Mutating a minibinder against a probable nicotinate-nucleotide adenylyltransferase

The target is a probable nicotinate-nucleotide adenylyltransferase from a Planctomycetota bacterium.

Target sequence: MKIGIFGGTFNPVHLGHLAACEAVHGTRGLDRVLLVPSGSPPHKQAEEGLIPGVERLEMVRIAVEGMDFLAPSAVEVERPGPSYMVDTLEILQERHPGDELLLIVGGDTVGELTTWYSWQRLFELSRIVAVNRPGFSPGFDAAGFPGISEEILRQCATDTVEMEEVDISSTRIRQAVAGGEDISSWVPGGVSEYIRTHGTYSA

Starting binder sequence: RRRRRIRRIMIDLIERILDIIREMKIEVLAEMRRSRSSGSSSDDEEEYYYIFLYLQEQEEVLQELLRELRRQ

Co-folded model of the target and the binder:
Amino acid sequence: MKIGIFGGTFNPVHLGHLAACEAVHGTRGLDRVLLVPSGSPPHKQAEEGLIPGVERLEMVRIAVEGMDFLAPSAVEVERPGPSYMVDTLEILQERHPGDELLLIVGGDTVGELTTWYSWQRLFELSRIVAVNRPGFSPGFDAAGFPGISEEILRQCATDTVEMEEVDISSTRIRQAVAGGEDISSWVPGGVSEYIRTHGTYSA
Amino acid sequence: RRRRRIRRIMIDLIERILDIIREMKIEVLAEMRRSRSSGSSSDDEEEYYYIFLYLQEQEEVLQELLRELRRQ
């Protein structure tokens, strides 16, 4: 199978995240897309505004309900400490032997890939699929990615999926909830219901 | 045929089990939040965290089985 991997904090997941998954799924013919919330099990300490990983995971499950090609993945939230994408991909490959992994990133992230831990390994473990604004180059050139073959970089450039920019942000959503504002145009209805009924982001 | 009826019964049963698991996940999250708010030991909150993950794993297994049964 072809399995897309879409990592993010998802604090909370929103319609912009789902739009990106739909665009890559439709354009690249993926069998499944896994939404992978970043993980940090609670030890009585949470970063400002970051709720526990299992709550973010549950909101993702709710958000993708009824979309059979989307699924949440607990792979990062179940592990202690920080998650590096290279480790996540290795674990997911072990869980999906013989499947092809496609790492979905925003086009603005492409220029930052070389700052990621063991970034060259990412090109060995997966095909990288950037989601970019129409008419913009993803930036997969040899000068930016030393040690990566020109053929692989050309493949990544060809794999780029174009999508109109979506003006939705988790930070804006959290601020709106704290201010008692309606968020229903930014998140799936089940996610807004979760946030309302559990008092999420309200303090 | 008899095999189609059995498959329909299995699908119905698995869907009911999934509903129960989802209700359990709701209760586990509530207990986890209560542990954080009350100042209970971090062991209680962490225990609920991993119980939730166990339930999530069972849900994923059953959902995959449903996909296979519906595909025939």

Every structure and outcome here is computed, so all statements about binding are predictions rather than measurements.

1. Q: The starting binder is the baseline. In its first helix, R22 lies near target R61, while R33 forms a salt bridge with target E55 and hydrogen bonds with Y194 and H198. In its second, S42 has no steady contact and R67 lies near target R32. What follows from R to Y at position 22, R to K at 33, S to G at 42 and R to H at 67?

A: The variant ranks far worse. It cannot be placed confidently on the target, and no single mutation can be blamed.

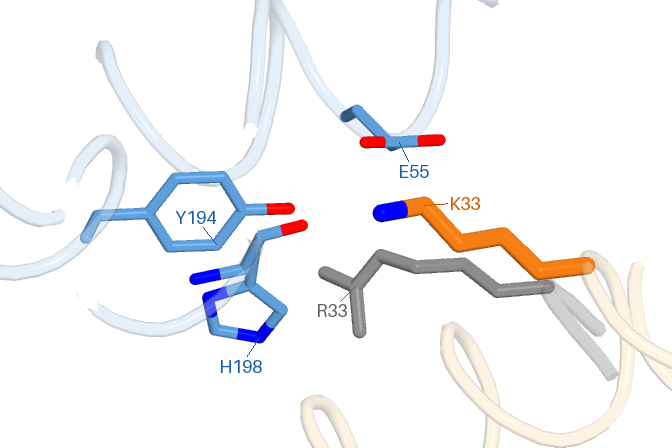
R to K at position 33, with the old side chain gray, the new one orange, and target E55, Y194 and H198 blue. Each close-up shows one of several predicted models, with close polar atoms joined by dashes; the text counts only contacts that most of the models share.

2. Q: Binder Q56, in the second helix, rests against target L57. How does Q to F at position 56 fare?

A: It comes out far ahead in the prediction and becomes the baseline. The ring keeps the L57 contact and also reaches target R61 and P72. A broad, nonpolar side chain probably covers this patch better than glutamine's polar amide.

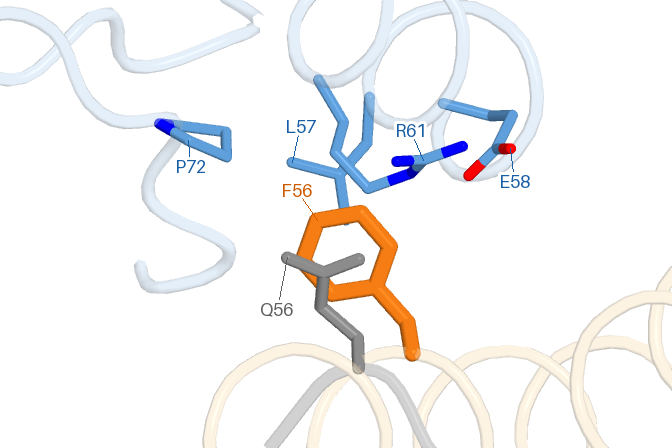
Q to F at position 56, with target L57, E58, R61 and P72.

3. Q: Binder E59, in the second helix, lies against target R61 and forms a salt bridge with it, but is also near the negative E58. What does E to K at position 59 do?

A: The variant falls far behind, and the prediction finds no reliable placement. Reversing the charge likely turns attraction to R61 into repulsion, outweighing any benefit near E58.

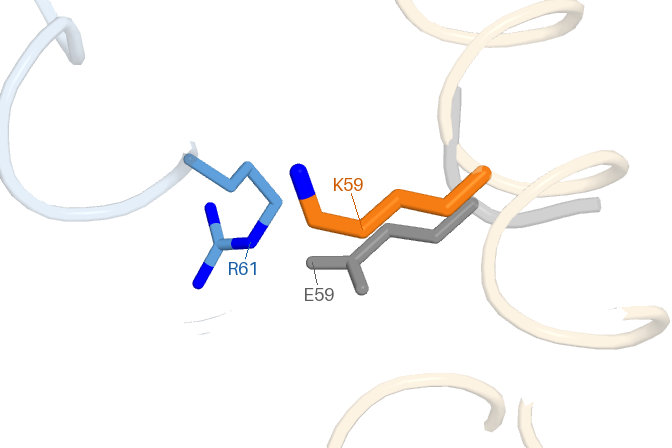
E to K at position 59, with target R61.

4. Q: Binder R36, in the first helix, leans on target P52. What happens with R to W at position 36?

A: It ranks worse. Tryptophan touches the same proline, so its bulk adds no partner, but the contacts do not explain the decline.

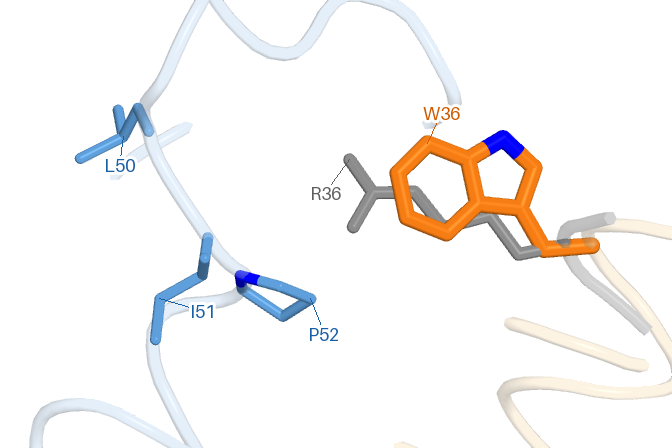
R to W at position 36, with target L50, I51 and P52.

5. Q: Binder R33 contacts target E55, Y194 and H198, and binder R36 touches target P52. In the second helix, F52 covers target V54 and E58, and E57 is near target E78. How do R to K at position 33, R to Y at 36, F to W at 52 and E to D at 57 fare together?

A: They come out behind. K33 keeps only the E55 salt bridge, Y36 still touches the proline, W52 adds target L57, and D57 remains near a like charge. Losing Y194 and H198 may contribute, but the mutations cannot be separated.

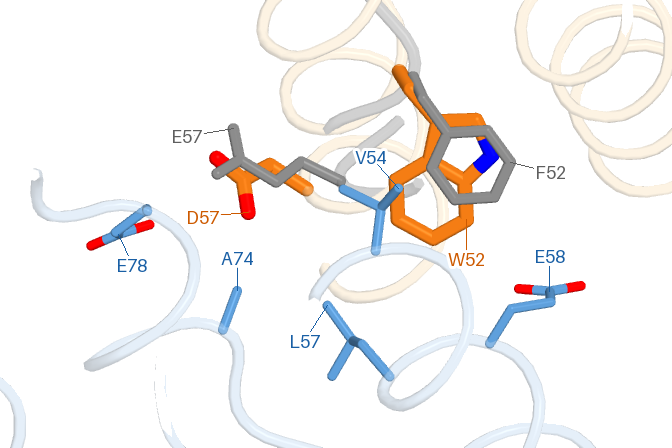
F to W at position 52 and E to D at 57, with target V54, L57, E58, A74 and E78.

6. Q: With binder F52 lying across target V54 and E58, what comes of F to L at position 52?

A: This variant ranks worse. Leucine retains V54 but loses E58, suggesting that the position needs an aromatic ring's reach to span both.

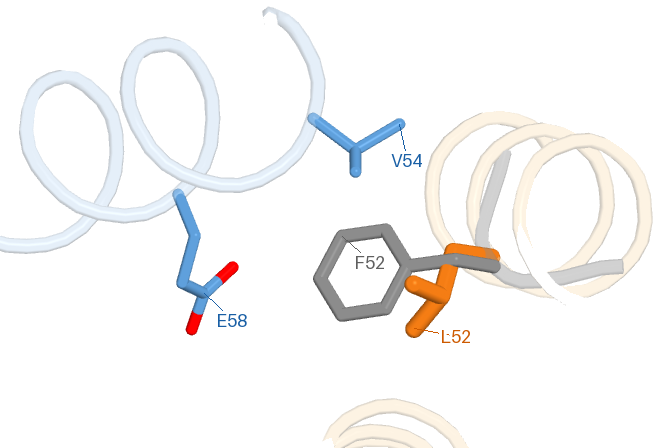
F to L at position 52, with target V54 and E58.

7. Q: Binder F56 contacts target L57, R61 and P72. Where does F to L at position 56 land?

A: Far behind the baseline in the prediction. Like the original glutamine, leucine touches only L57. Being nonpolar is apparently insufficient without the ring's wider coverage.

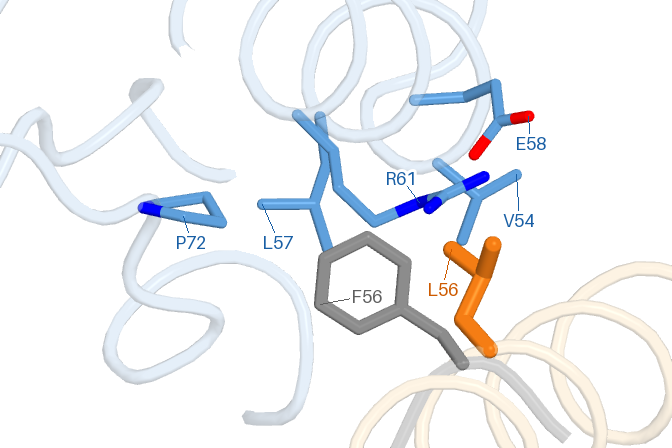
F to L at position 56, with target V54, L57, E58, R61 and P72.

8. Q: Binder R33 pairs with target E55, hydrogen bonds to Y194 and rests against H198. What is the effect of R to Y at position 33?

A: The variant ranks about the same, and R33 stays. Tyrosine lies against target P52 and E55 and hydrogen bonds to the latter. These contacts may offset the lost ones, so a positive charge seems optional here.

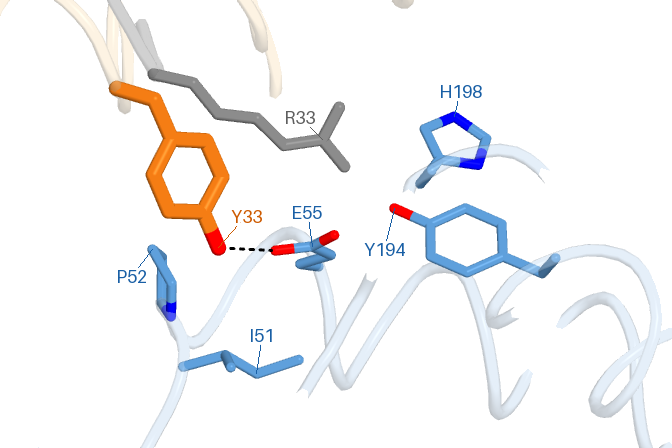
R to Y at position 33, with target I51, P52, E55, Y194 and H198.

9. Q: Binder L29, in the first helix, sits against target E55 and Y194. How does L to I at position 29 compare?

A: It ranks worse, although isoleucine keeps both partners and adds target H198. The contacts offer no explanation; possibly its branching next to the backbone suits the helix less well.

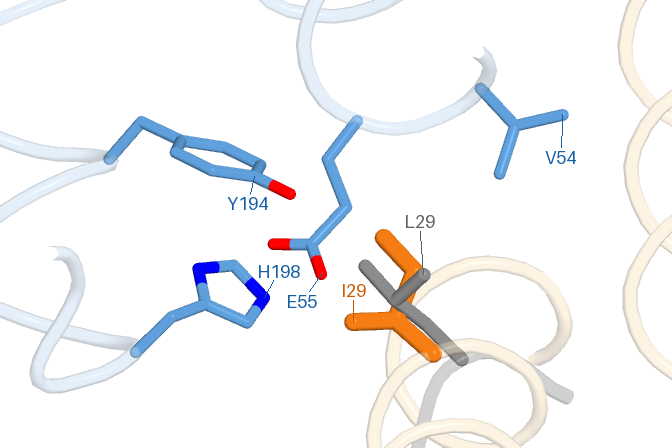
L to I at position 29, with target V54, E55, Y194 and H198.

10. Q: Binder E60, in the second helix, touches target R61. What does E to Q at position 60 bring?

A: The variant ranks better and becomes the baseline. Q60 lies against target P72, binder F56 gains target A74, and binder E64 forms a salt bridge with target R32, as it does in the starting design. A neutral amide may sit more comfortably than a charge beside the nonpolar proline.

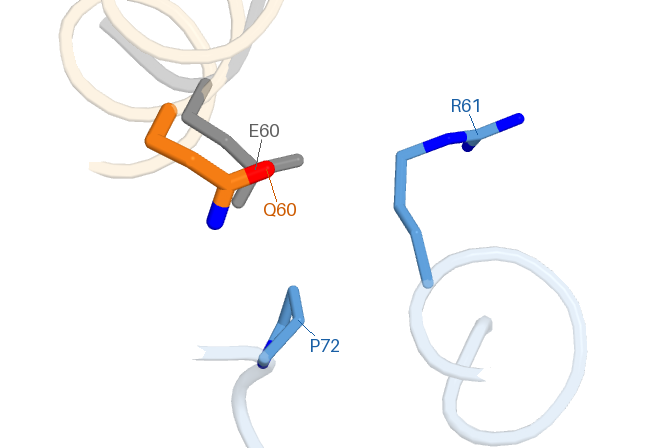
E to Q at position 60, with target R61 and P72.

11. Q: Binder F52 still spans target V54 and E58. What results from F to Y at position 52?

A: The prediction puts the two about level, so the baseline stands. Tyrosine keeps both contacts and adds a hydrogen bond to E58, while binder F56 loses touch with target R61. Gains and losses may cancel.

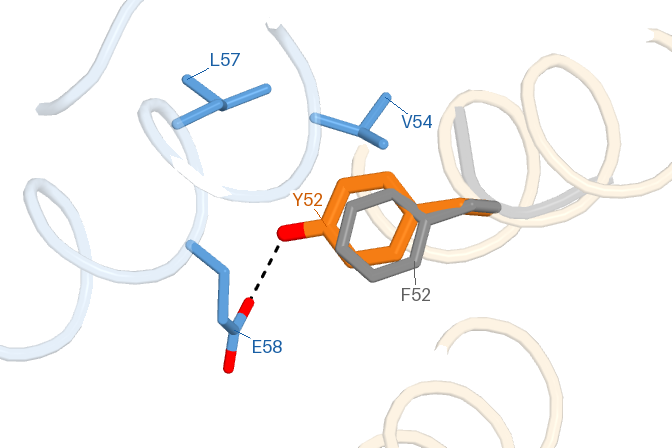
F to Y at position 52, with target V54, L57 and E58.

12. Q: Binder R70, late in the second helix, has no steady target partner. How does R to K at position 70 rank?

A: About the same, and it is not kept. Lysine preserves the charge and likewise makes no lasting contact, which probably explains the tie.

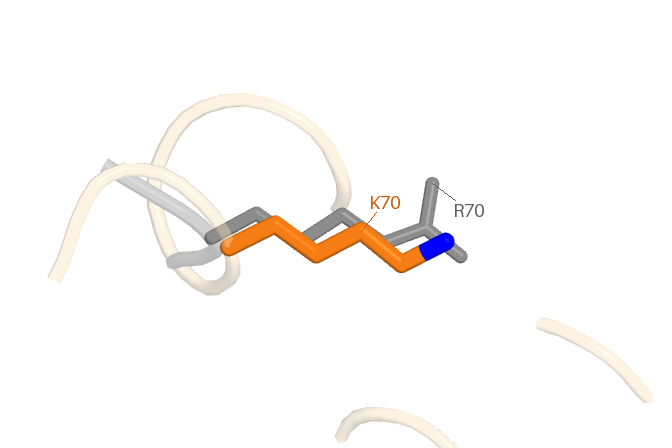
R to K at position 70, with no target residue close enough to draw.

13. Q: In the binder's first helix, L18 and R34 lack steady contacts and M32 touches target P52 and V54. Binder F52 covers target V54 and E58. What follows from L to R at position 18, M to H at 32, R to A at 34 and F to Y at 52?

A: The variant comes out ahead, and all four mutations enter the baseline. R18 and A34 have no steady partners, H32 keeps only the proline, and Y52 adds its hydrogen bond to E58. Binder R22 also gains a salt bridge with target E65. Since Y52 alone makes little difference, the gain probably involves the other mutations or the combination.

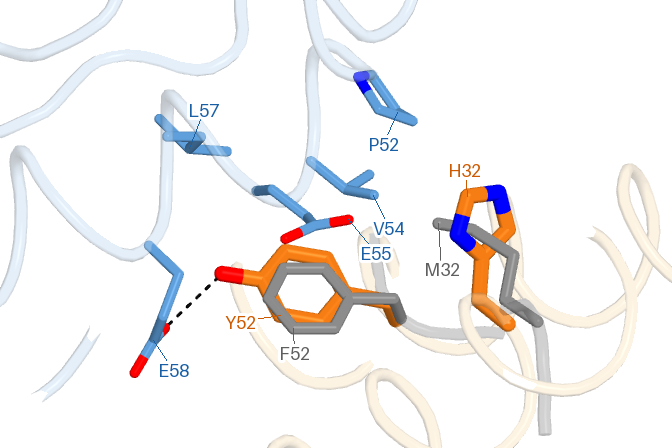
F to Y at position 52 and M to H at 32, with target P52, V54, E55, L57 and E58.

14. Q: Binder H32 rests on target P52, and binder E59 pairs with target R61. R2 in the binder's first helix and S41 in its connecting loop have no steady contacts. What comes of R to L at position 2, H to N at 32, S to P at 41 and E to D at 59?

A: Together they rank far worse. N32 only grazes P52, D59 hardly reaches R61, and L2 and P41 find no partners. Aspartate may be too short for the salt bridge, consistent with the result for lysine there, though the other mutations could share the blame.

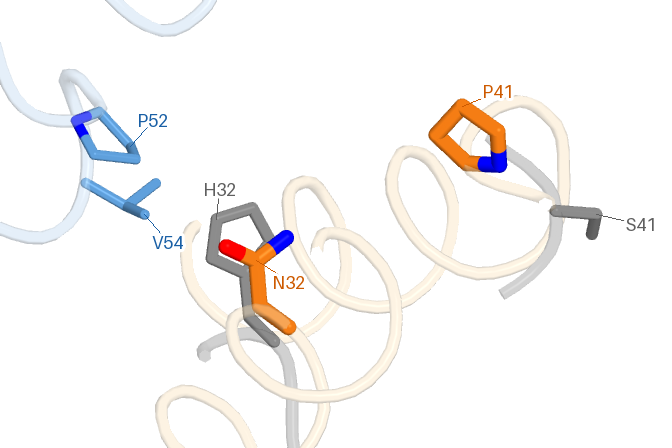
H to N at position 32 and S to P at 41, with target P52 and V54.

15. Q: Binder R70 also lacks a steady contact in the current baseline. What does R to K at position 70 do here?

A: Again the ranking is essentially unchanged, and R70 stays. Lysine finds no stable partner either.

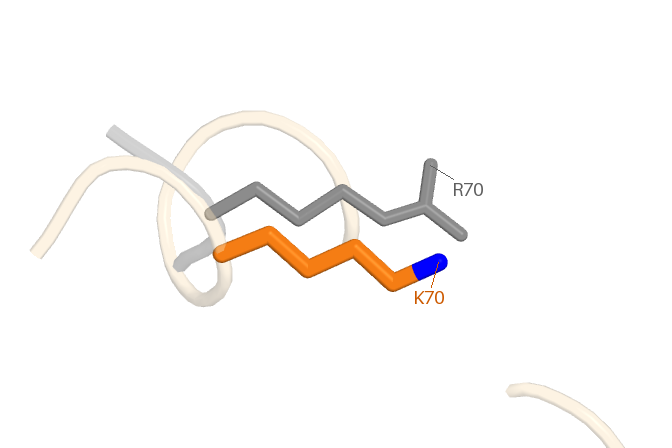
R to K at position 70, with no target residue within drawing range.

16. Q: Binder R22 lies against target R61, a like charge, and forms a salt bridge with target E65. How does R to I at position 22 fare?

A: It comes out behind in the prediction. Isoleucine merely brushes R61 and cannot pair with E65. That salt bridge seems worth more than relief from the repulsion.

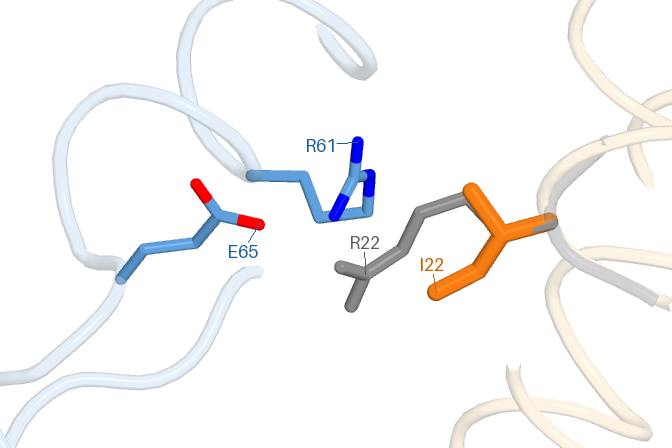
R to I at position 22, with target R61 and E65.

17. Q: R1, at the binder's tip, makes no lasting target contact. What happens with R to H at position 1?

A: The variant ranks about level and is not adopted. Histidine also lacks a partner, so this position probably has little bearing on the interface.

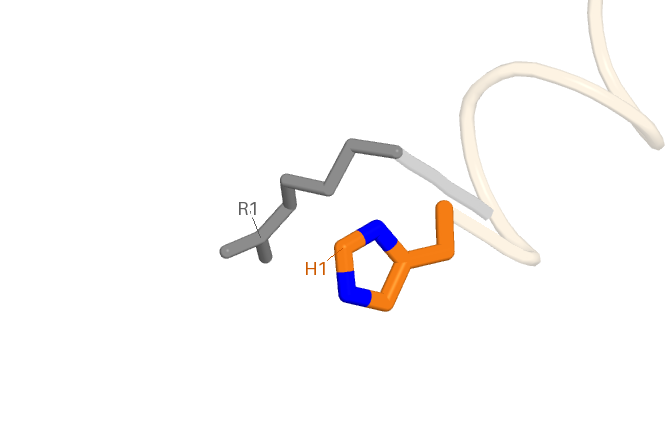
R to H at position 1, with no target residue near enough to show.

18. Q: Binder K25, in the first helix, forms a salt bridge with target E58 near the positive R61. Where does K to M at position 25 rank?

A: About even with the baseline, which is retained. Methionine only skims both residues, while binder F56 regains target R61. Losing an attraction and a repulsion together may leave little net change.

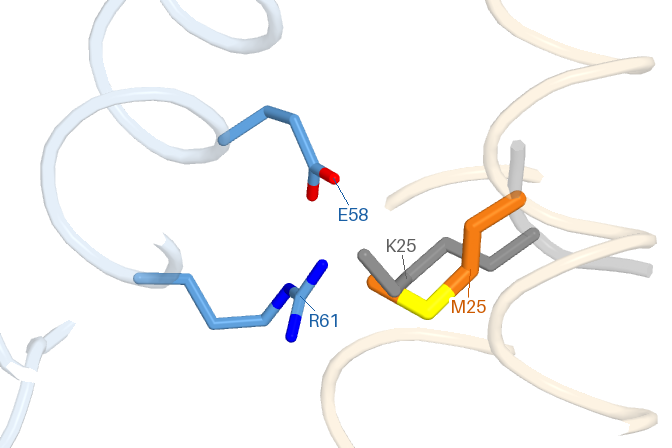
K to M at position 25, with target E58 and R61.

The best design overall is variant 13, which ranks far better than the start. It carries L to R at position 18, M to H at 32, R to A at 34, F to Y at 52, Q to F at 56 and E to Q at 60.

Final binder sequence: RRRRRIRRIMIDLIERIRDIIREMKIEVLAEHRASRSSGSSSDDEEEYYYIYLYLFEQEQVLQELLRELRRQ

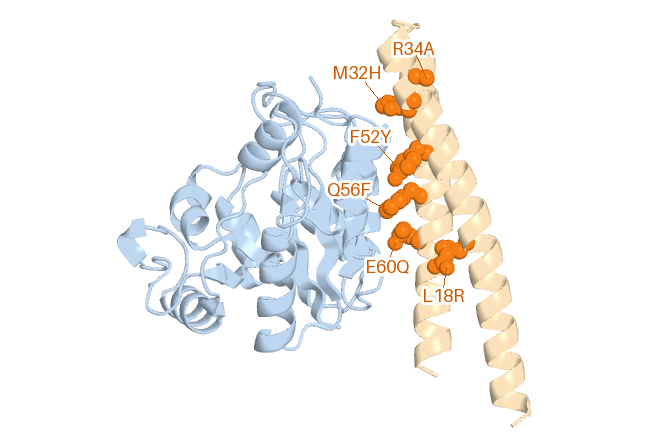
The final complex, with the target pale blue, the binder pale orange and side chains that differ from the start as orange spheres.

Against this target, the predictions favor two helices that cover its V54, L57 and P72, with charged partners alongside. The clearest preference is for phenylalanine at binder position 56, reaching from target L57 to P72. Position 52 favors phenylalanine or tyrosine across target V54 and E58, and position 60 favors glutamine over glutamate. Glutamate at 59 and arginine at 22 suit target R61 and E65, respectively.

Along the binder's first helix, the predictions prefer leucine to isoleucine at 29 and arginine to tryptophan at 36, while tolerating methionine at 25 and tyrosine at 33. Binder Y49 and L53 also meet target V54 and V77, and binder E64 pairs with target R32, but alternatives there are untested.

For predicted binding, the mutations to avoid are leucine in place of either ring at 52 or 56, isoleucine at 22, a reversed charge at 59 and, less certainly, a shorter acid at 59.